# Side-chain replacements in a minibinder against the copper chaperone PCu(A)C

An isoleucine in a short helix near the C-terminus marks this site on the bacterial copper chaperone PCu(A)C, where it meets both backbone and side chains of an 82-residue minibinder. All structures and binding effects here are model predictions, and experiments could show otherwise.

Target sequence: MLPLVGSLGVAALVGCGPGTSRIEVADAVVPVPATADSAAIYLRITNDGDADDRLLKVSTPRAELTTLHKTTVDPDGRATMAGVGSVKIPAGETVSLSPGGLHLMMLQPDRLAAGDTVDLTLTFEQAGTVTVPATVTDDIDDVVGRG

Starting binder sequence: SEELERIFRKYARKARKAKTASELREILEELSKEAGIEVGQEAFFFVLLLKQLERLKGRFSKDFKSFDDAFYNYFSDLARRQ

The isoleucine is target Ile140. The binder's second helix begins beside target Asp138, its third lies across the target's strands and loops, and its fourth approaches target Arg78. Every replacement is made in the binder and compared with the working design, the best one up to that point.

## 1. F46K

F46K is predicted to bind more weakly than the starting design. Binder Phe46, in helix 3, rests on target Ala79, whereas the lysine mutant has no reliable docked structure. A charged amine is probably a poor partner for this small nonpolar surface.

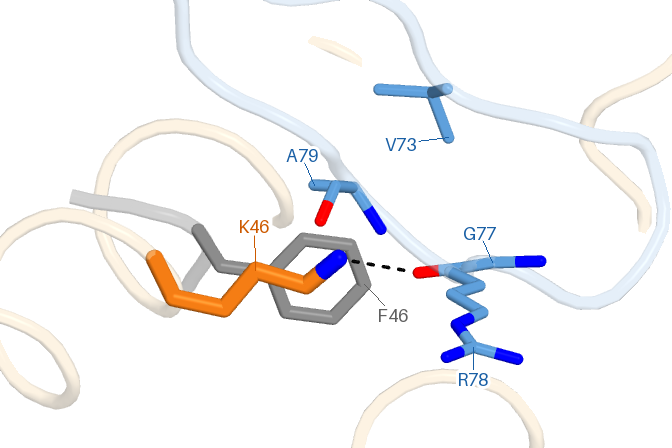
F46K near target Val73, Arg78 and Ala79, with the old side chain in gray, the new one in orange and target residues in blue. These views use one predicted model apiece and draw its polar contacts as dashes; only those that persist from model to model count as bonds in the text.

## 2. L49Q

As a variant of the working design, L49Q is a stronger predicted binder. Glutamine at this helix 3 position keeps the leucine's contacts with target Pro99 and Gly100 and also reaches Val73, perhaps because it is longer and more flexible. Binder Gln52 gains a hydrogen bond to the target's Gly145 backbone, and binder Phe64 meets target Pro75. L49Q is carried forward.

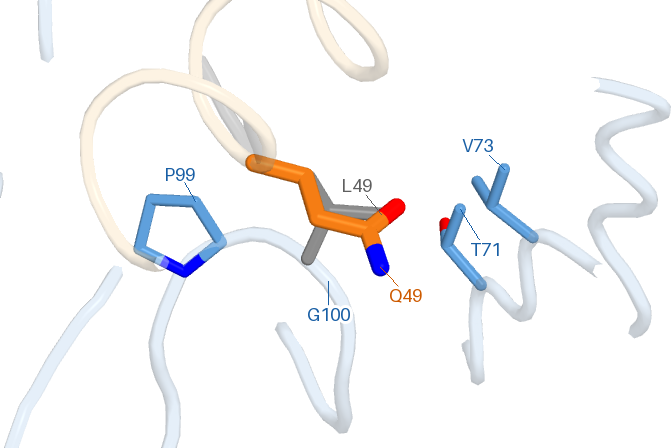
L49Q beside target Val73, Pro99 and Gly100.

## 3. Q41R + F46S + Q52M + Y74F

Q41R + F46S + Q52M + Y74F is likely a major setback. In the working design, binder Gln41 and Gln52 hydrogen-bond to target Ser38 and Gly145, Phe46 touches target Val73, and Tyr74 lies against target Gly77 and Ala79. The mutant cannot be placed with confidence, and no single replacement can be blamed.

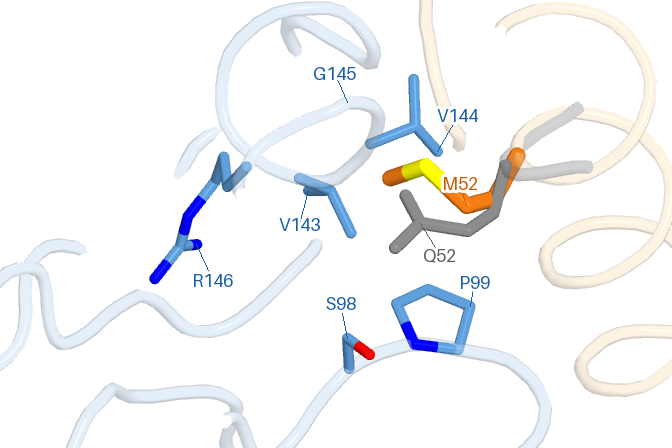
Q52M overlaid on the earlier pose, near target Pro99, Val144 and Gly145.

## 4. R55Q

Computed binding for R55Q is much weaker. Binder Arg55, in helix 3, forms a salt bridge with target Asp141 and touches Gly145. The shorter, neutral glutamine cannot supply that charge pairing, which plausibly explains why the docking becomes uncertain.

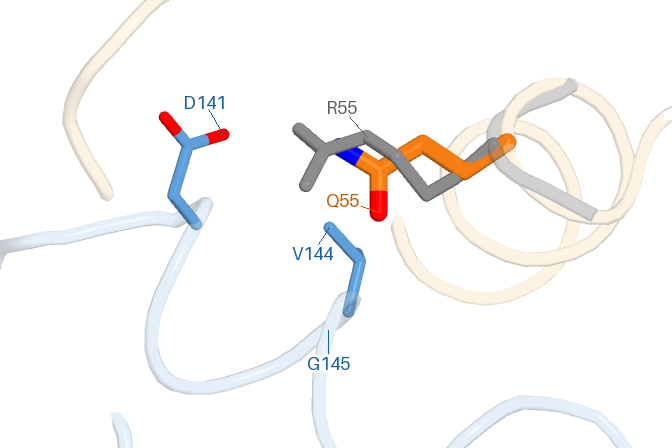
R55Q near target Asp141, Val144 and Gly145.

## 5. S22R

With S22R, predicted binding gets much worse. Binder Ser22, at the start of helix 2, hydrogen-bonds to target Asp138 through both backbone and side chain. Arginine keeps only the backbone bond and forms no salt bridge, suggesting that a short hydroxyl suits this aspartate better than a long cation.

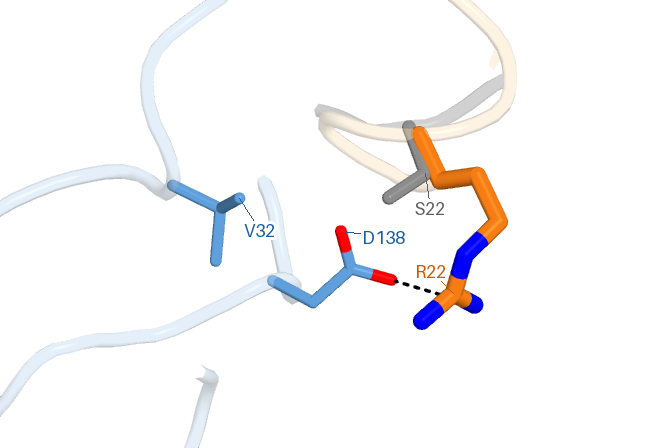
S22R near target Val32 and Asp138.

## 6. Q41E + K51M + Q52L + Y74F

Against the working design, Q41E + K51M + Q52L + Y74F is predicted to be far weaker. The replacements put a charge beside target Ser38, alter the residue lying on target Ile140, and remove the amide that bonds to target Gly145 and the hydroxyl of binder Tyr74. No dependable complex emerges, so their separate effects are unresolved.

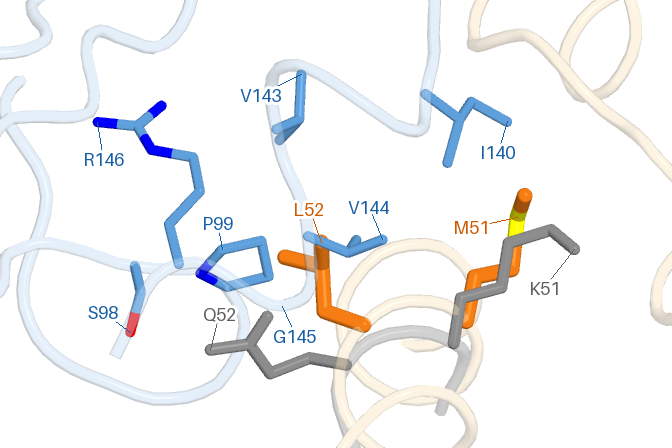
Q52L and K51M overlaid on the earlier pose, near target Pro99, Ile140 and Val144.

## 7. Q49F

The Q49F mutant is modelled as a weaker binder. Phenylalanine touches target Val73, Pro99 and Gly100 just as glutamine does, while binder Phe64 shifts from target Pro75 to Val73. The contacts offer no clear explanation, although a rigid ring may fit less easily.

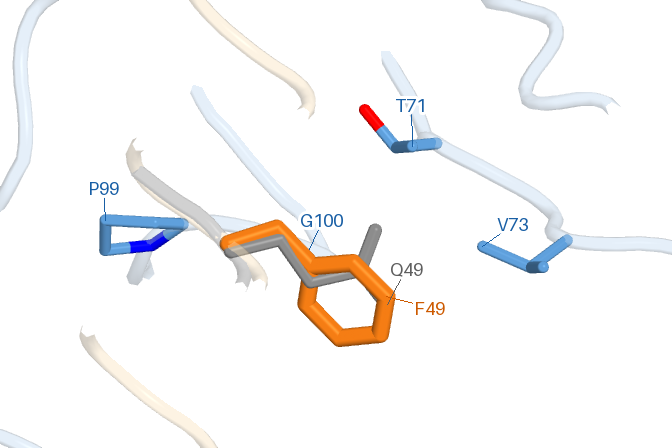
Q49F beside target Val73, Pro99 and Gly100.

## 8. F64Y

F64Y is likely to make no difference to predicted binding. Binder Phe64, in a loop, touches target Pro75, whereas tyrosine finds no lasting partner, and binder Gln49 also leaves target Val73. These contacts appear dispensable, and the working design keeps Phe64.

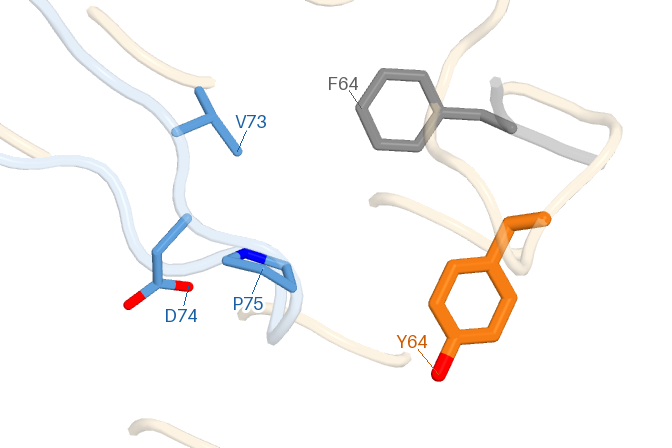
F64Y near target Val73, Asp74 and Pro75.

## 9. A21M

The computed result for A21M is much tighter binding. Binder Ala21, at the start of helix 2, sits against target Asp138 and hydrogen-bonds to it through the backbone. Methionine preserves this arrangement and extends to target Pro31 and Ile140, probably covering nonpolar surface that a methyl group cannot reach. A21M joins the working design.

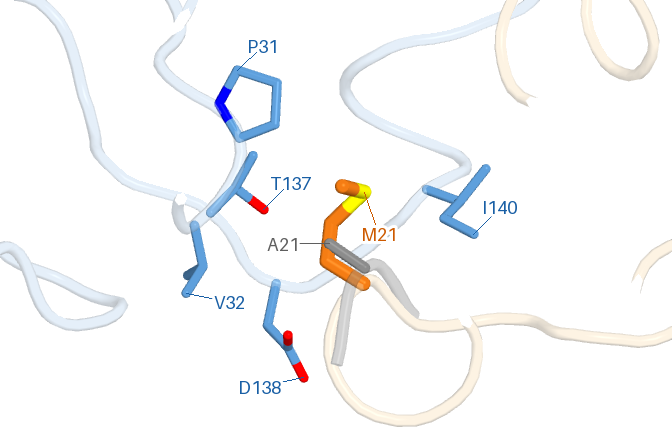
A21M among target Pro31, Asp138 and Ile140.

## 10. M21E + L48Q + N73L + R81I

For M21E + L48Q + N73L + R81I, predicted binding falls sharply. Binder Met21 and Leu48 both cover target Ile140, so polar replacements are plausible culprits. However, Asn73 and Arg81, near target Asp76 and Arg78, change as well, and the mutant's placement is too uncertain to tell.

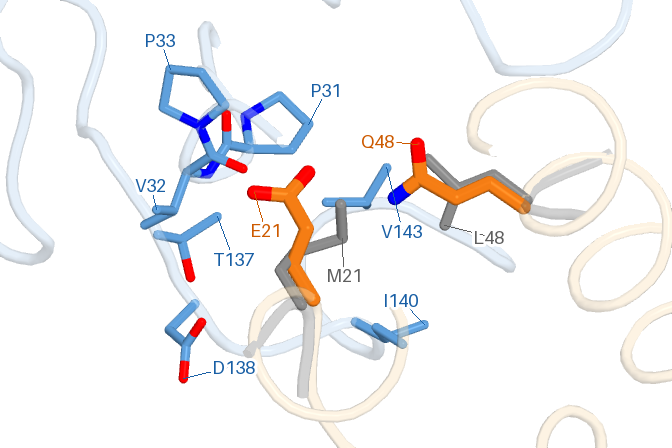
M21E and L48Q overlaid on the earlier pose, near target Pro31, Asp138 and Ile140.

## 11. K19Y + S22Y + R25F + Q52V

Relative to the working design, K19Y + S22Y + R25F + Q52V is far weaker in the prediction. Binder Tyr19 keeps the backbone bond to target Ile140, and the rings at 22 and 25 add packing around target Val32. However, side-chain hydrogen bonds from positions 22 and 52 to target Asp138 and Gly145 disappear, and binder Leu48 leaves Ile140. The added packing apparently fails to compensate.

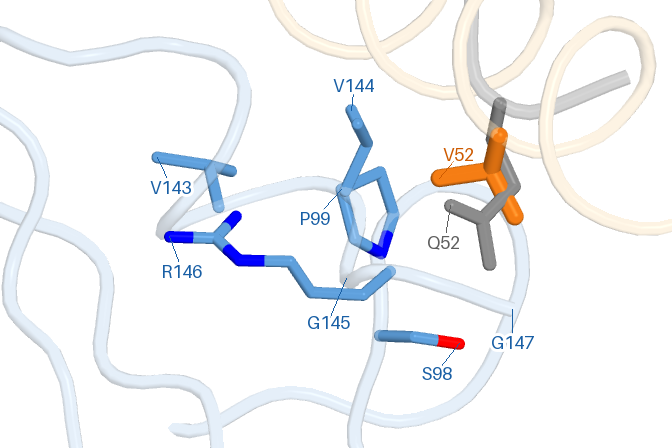
Q52V near target Pro99, Val144 and Gly145.

## 12. S22E + R25L + F45Y + F46W

The S22E + R25L + F45Y + F46W mutant is expected to be a much weaker binder. It puts an acid beside target Asp138, shortens binder Arg25 and enlarges the ring against target Val73. It also adds a hydroxyl to binder Phe45, which sits on nonpolar target Ala40, Met81 and Met105. Repulsion or crowding could contribute, but there is no trustworthy structure to check.

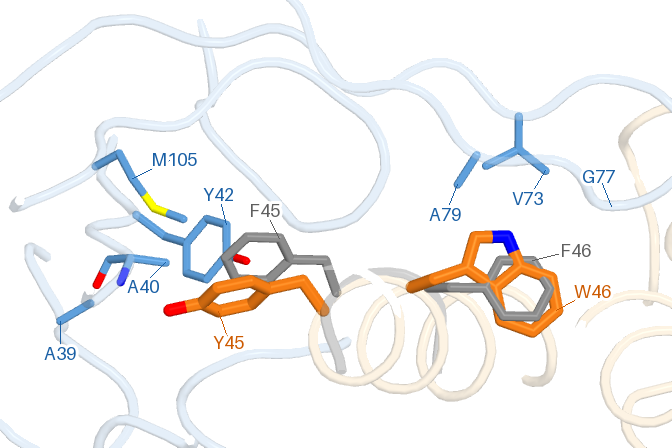
F45Y and F46W overlaid on the earlier pose, near target Ala40, Val73 and Met105.

## 13. Q49M

Q49M is likely neutral for predicted binding. Methionine keeps the contacts with target Val73, Pro99 and Gly100, although binder Gln52 loses its bond to target Gly145. Since leucine and phenylalanine both fare worse than glutamine, a slender, flexible shape seems to matter more than polarity. Gln49 stays.

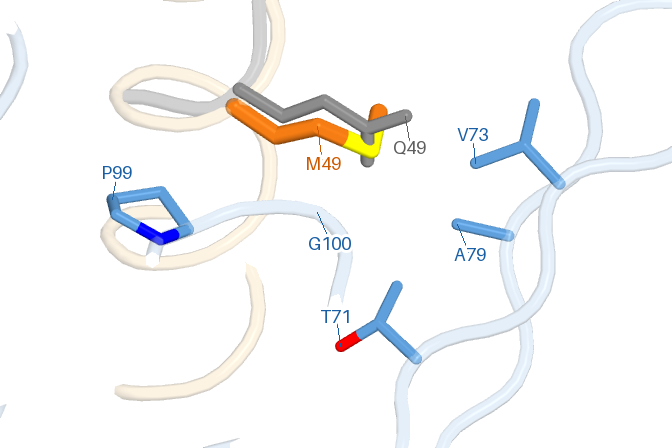
Q49M beside target Val73, Pro99 and Gly100.

## 14. R16A + F46L + A70G + D77N

Computed binding is tighter for R16A + F46L + A70G + D77N. Binder positions 16 and 70 stay clear of the target, Leu46 keeps the contact with target Val73, and Asn77 settles against target Gly77, where aspartate only grazed Arg78. Binder Phe45 gains target Thr71 and His103, Gln49 gains target Thr72, and binder Arg81 no longer crowds the like-charged target Arg78. The helices may seat better, but no replacement can be credited alone. All four are kept.

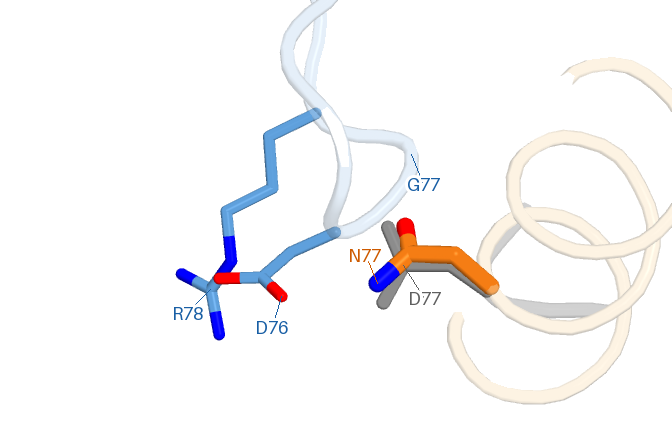
D77N near target Asp76, Gly77 and Arg78.

## 15. K51Y

With K51Y, predicted binding stays about where it was. Lysine and tyrosine at this helix 3 position both lie on target Ile140 and Val144, suggesting that the carbon framework matters more than the charge. Lys51 is retained.

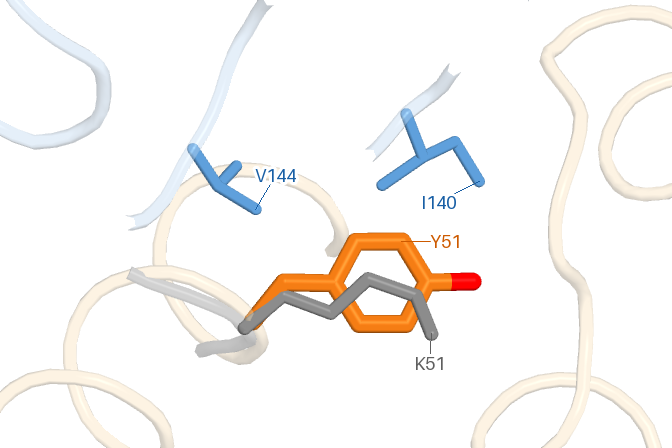
K51Y against target Ile140 and Val144.

## 16. A18L

Compared with the working design, A18L is predicted to be weaker. In the loop before helix 2, leucine presses on target Ile140, which alanine only brushes. Binder Lys51 loses Ile140, Gln49 loses target Thr72 and Val73, and binder Arg81 returns toward target Arg78. Despite some new packing elsewhere, the added bulk may unsettle the interface.

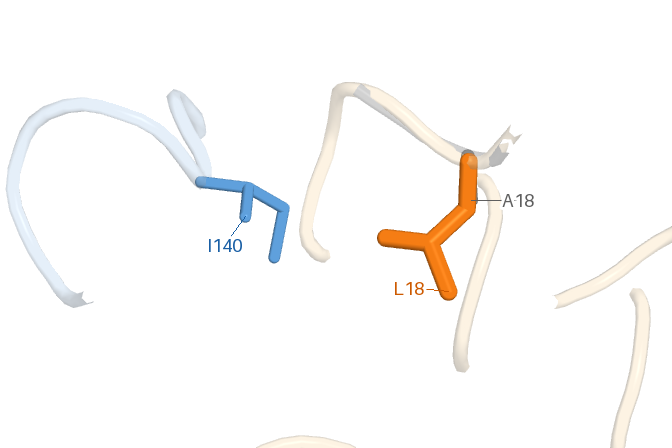
A18L beside target Ile140.

## What the predictions favor

The best design is mutant 14, carrying R16A + A21M + F46L + L49Q + A70G + D77N. Its modelled interface is confident, and its predicted binding is far better than that of the starting design.

Final binder sequence: SEELERIFRKYARKAAKAKTMSELREILEELSKEAGIEVGQEAFFLVLQLKQLERLKGRFSKDFKSFDDGFYNYFSNLARRQ

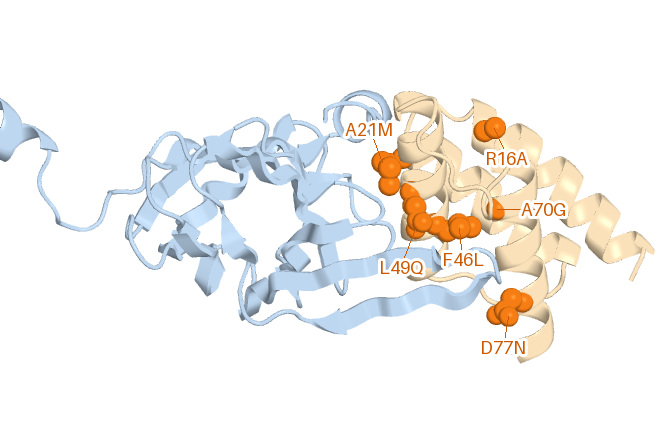
The final complex, with the target in pale blue, the binder in pale orange and side chains that differ from the start as orange spheres.

Around target Asp138, Ile140 and Asp141, the predictions favor a long nonpolar side chain at binder position 21, a small hydroxyl at 22 and a positive charge at 55. Along helix 3, they favor a slender glutamine or methionine at 49, while 51 accepts lysine or tyrosine. The best design also has Phe45 on target Met81 and Met105, Leu46 on Val73, Leu48 on Pro99 and Ile140, and Gln41 and Gln52 as hydrogen-bonding partners, though none of these is tested alone.

The predictions disfavor leucine at 18, arginine at 22, lysine at 46, leucine or phenylalanine at 49, and neutral glutamine at 55.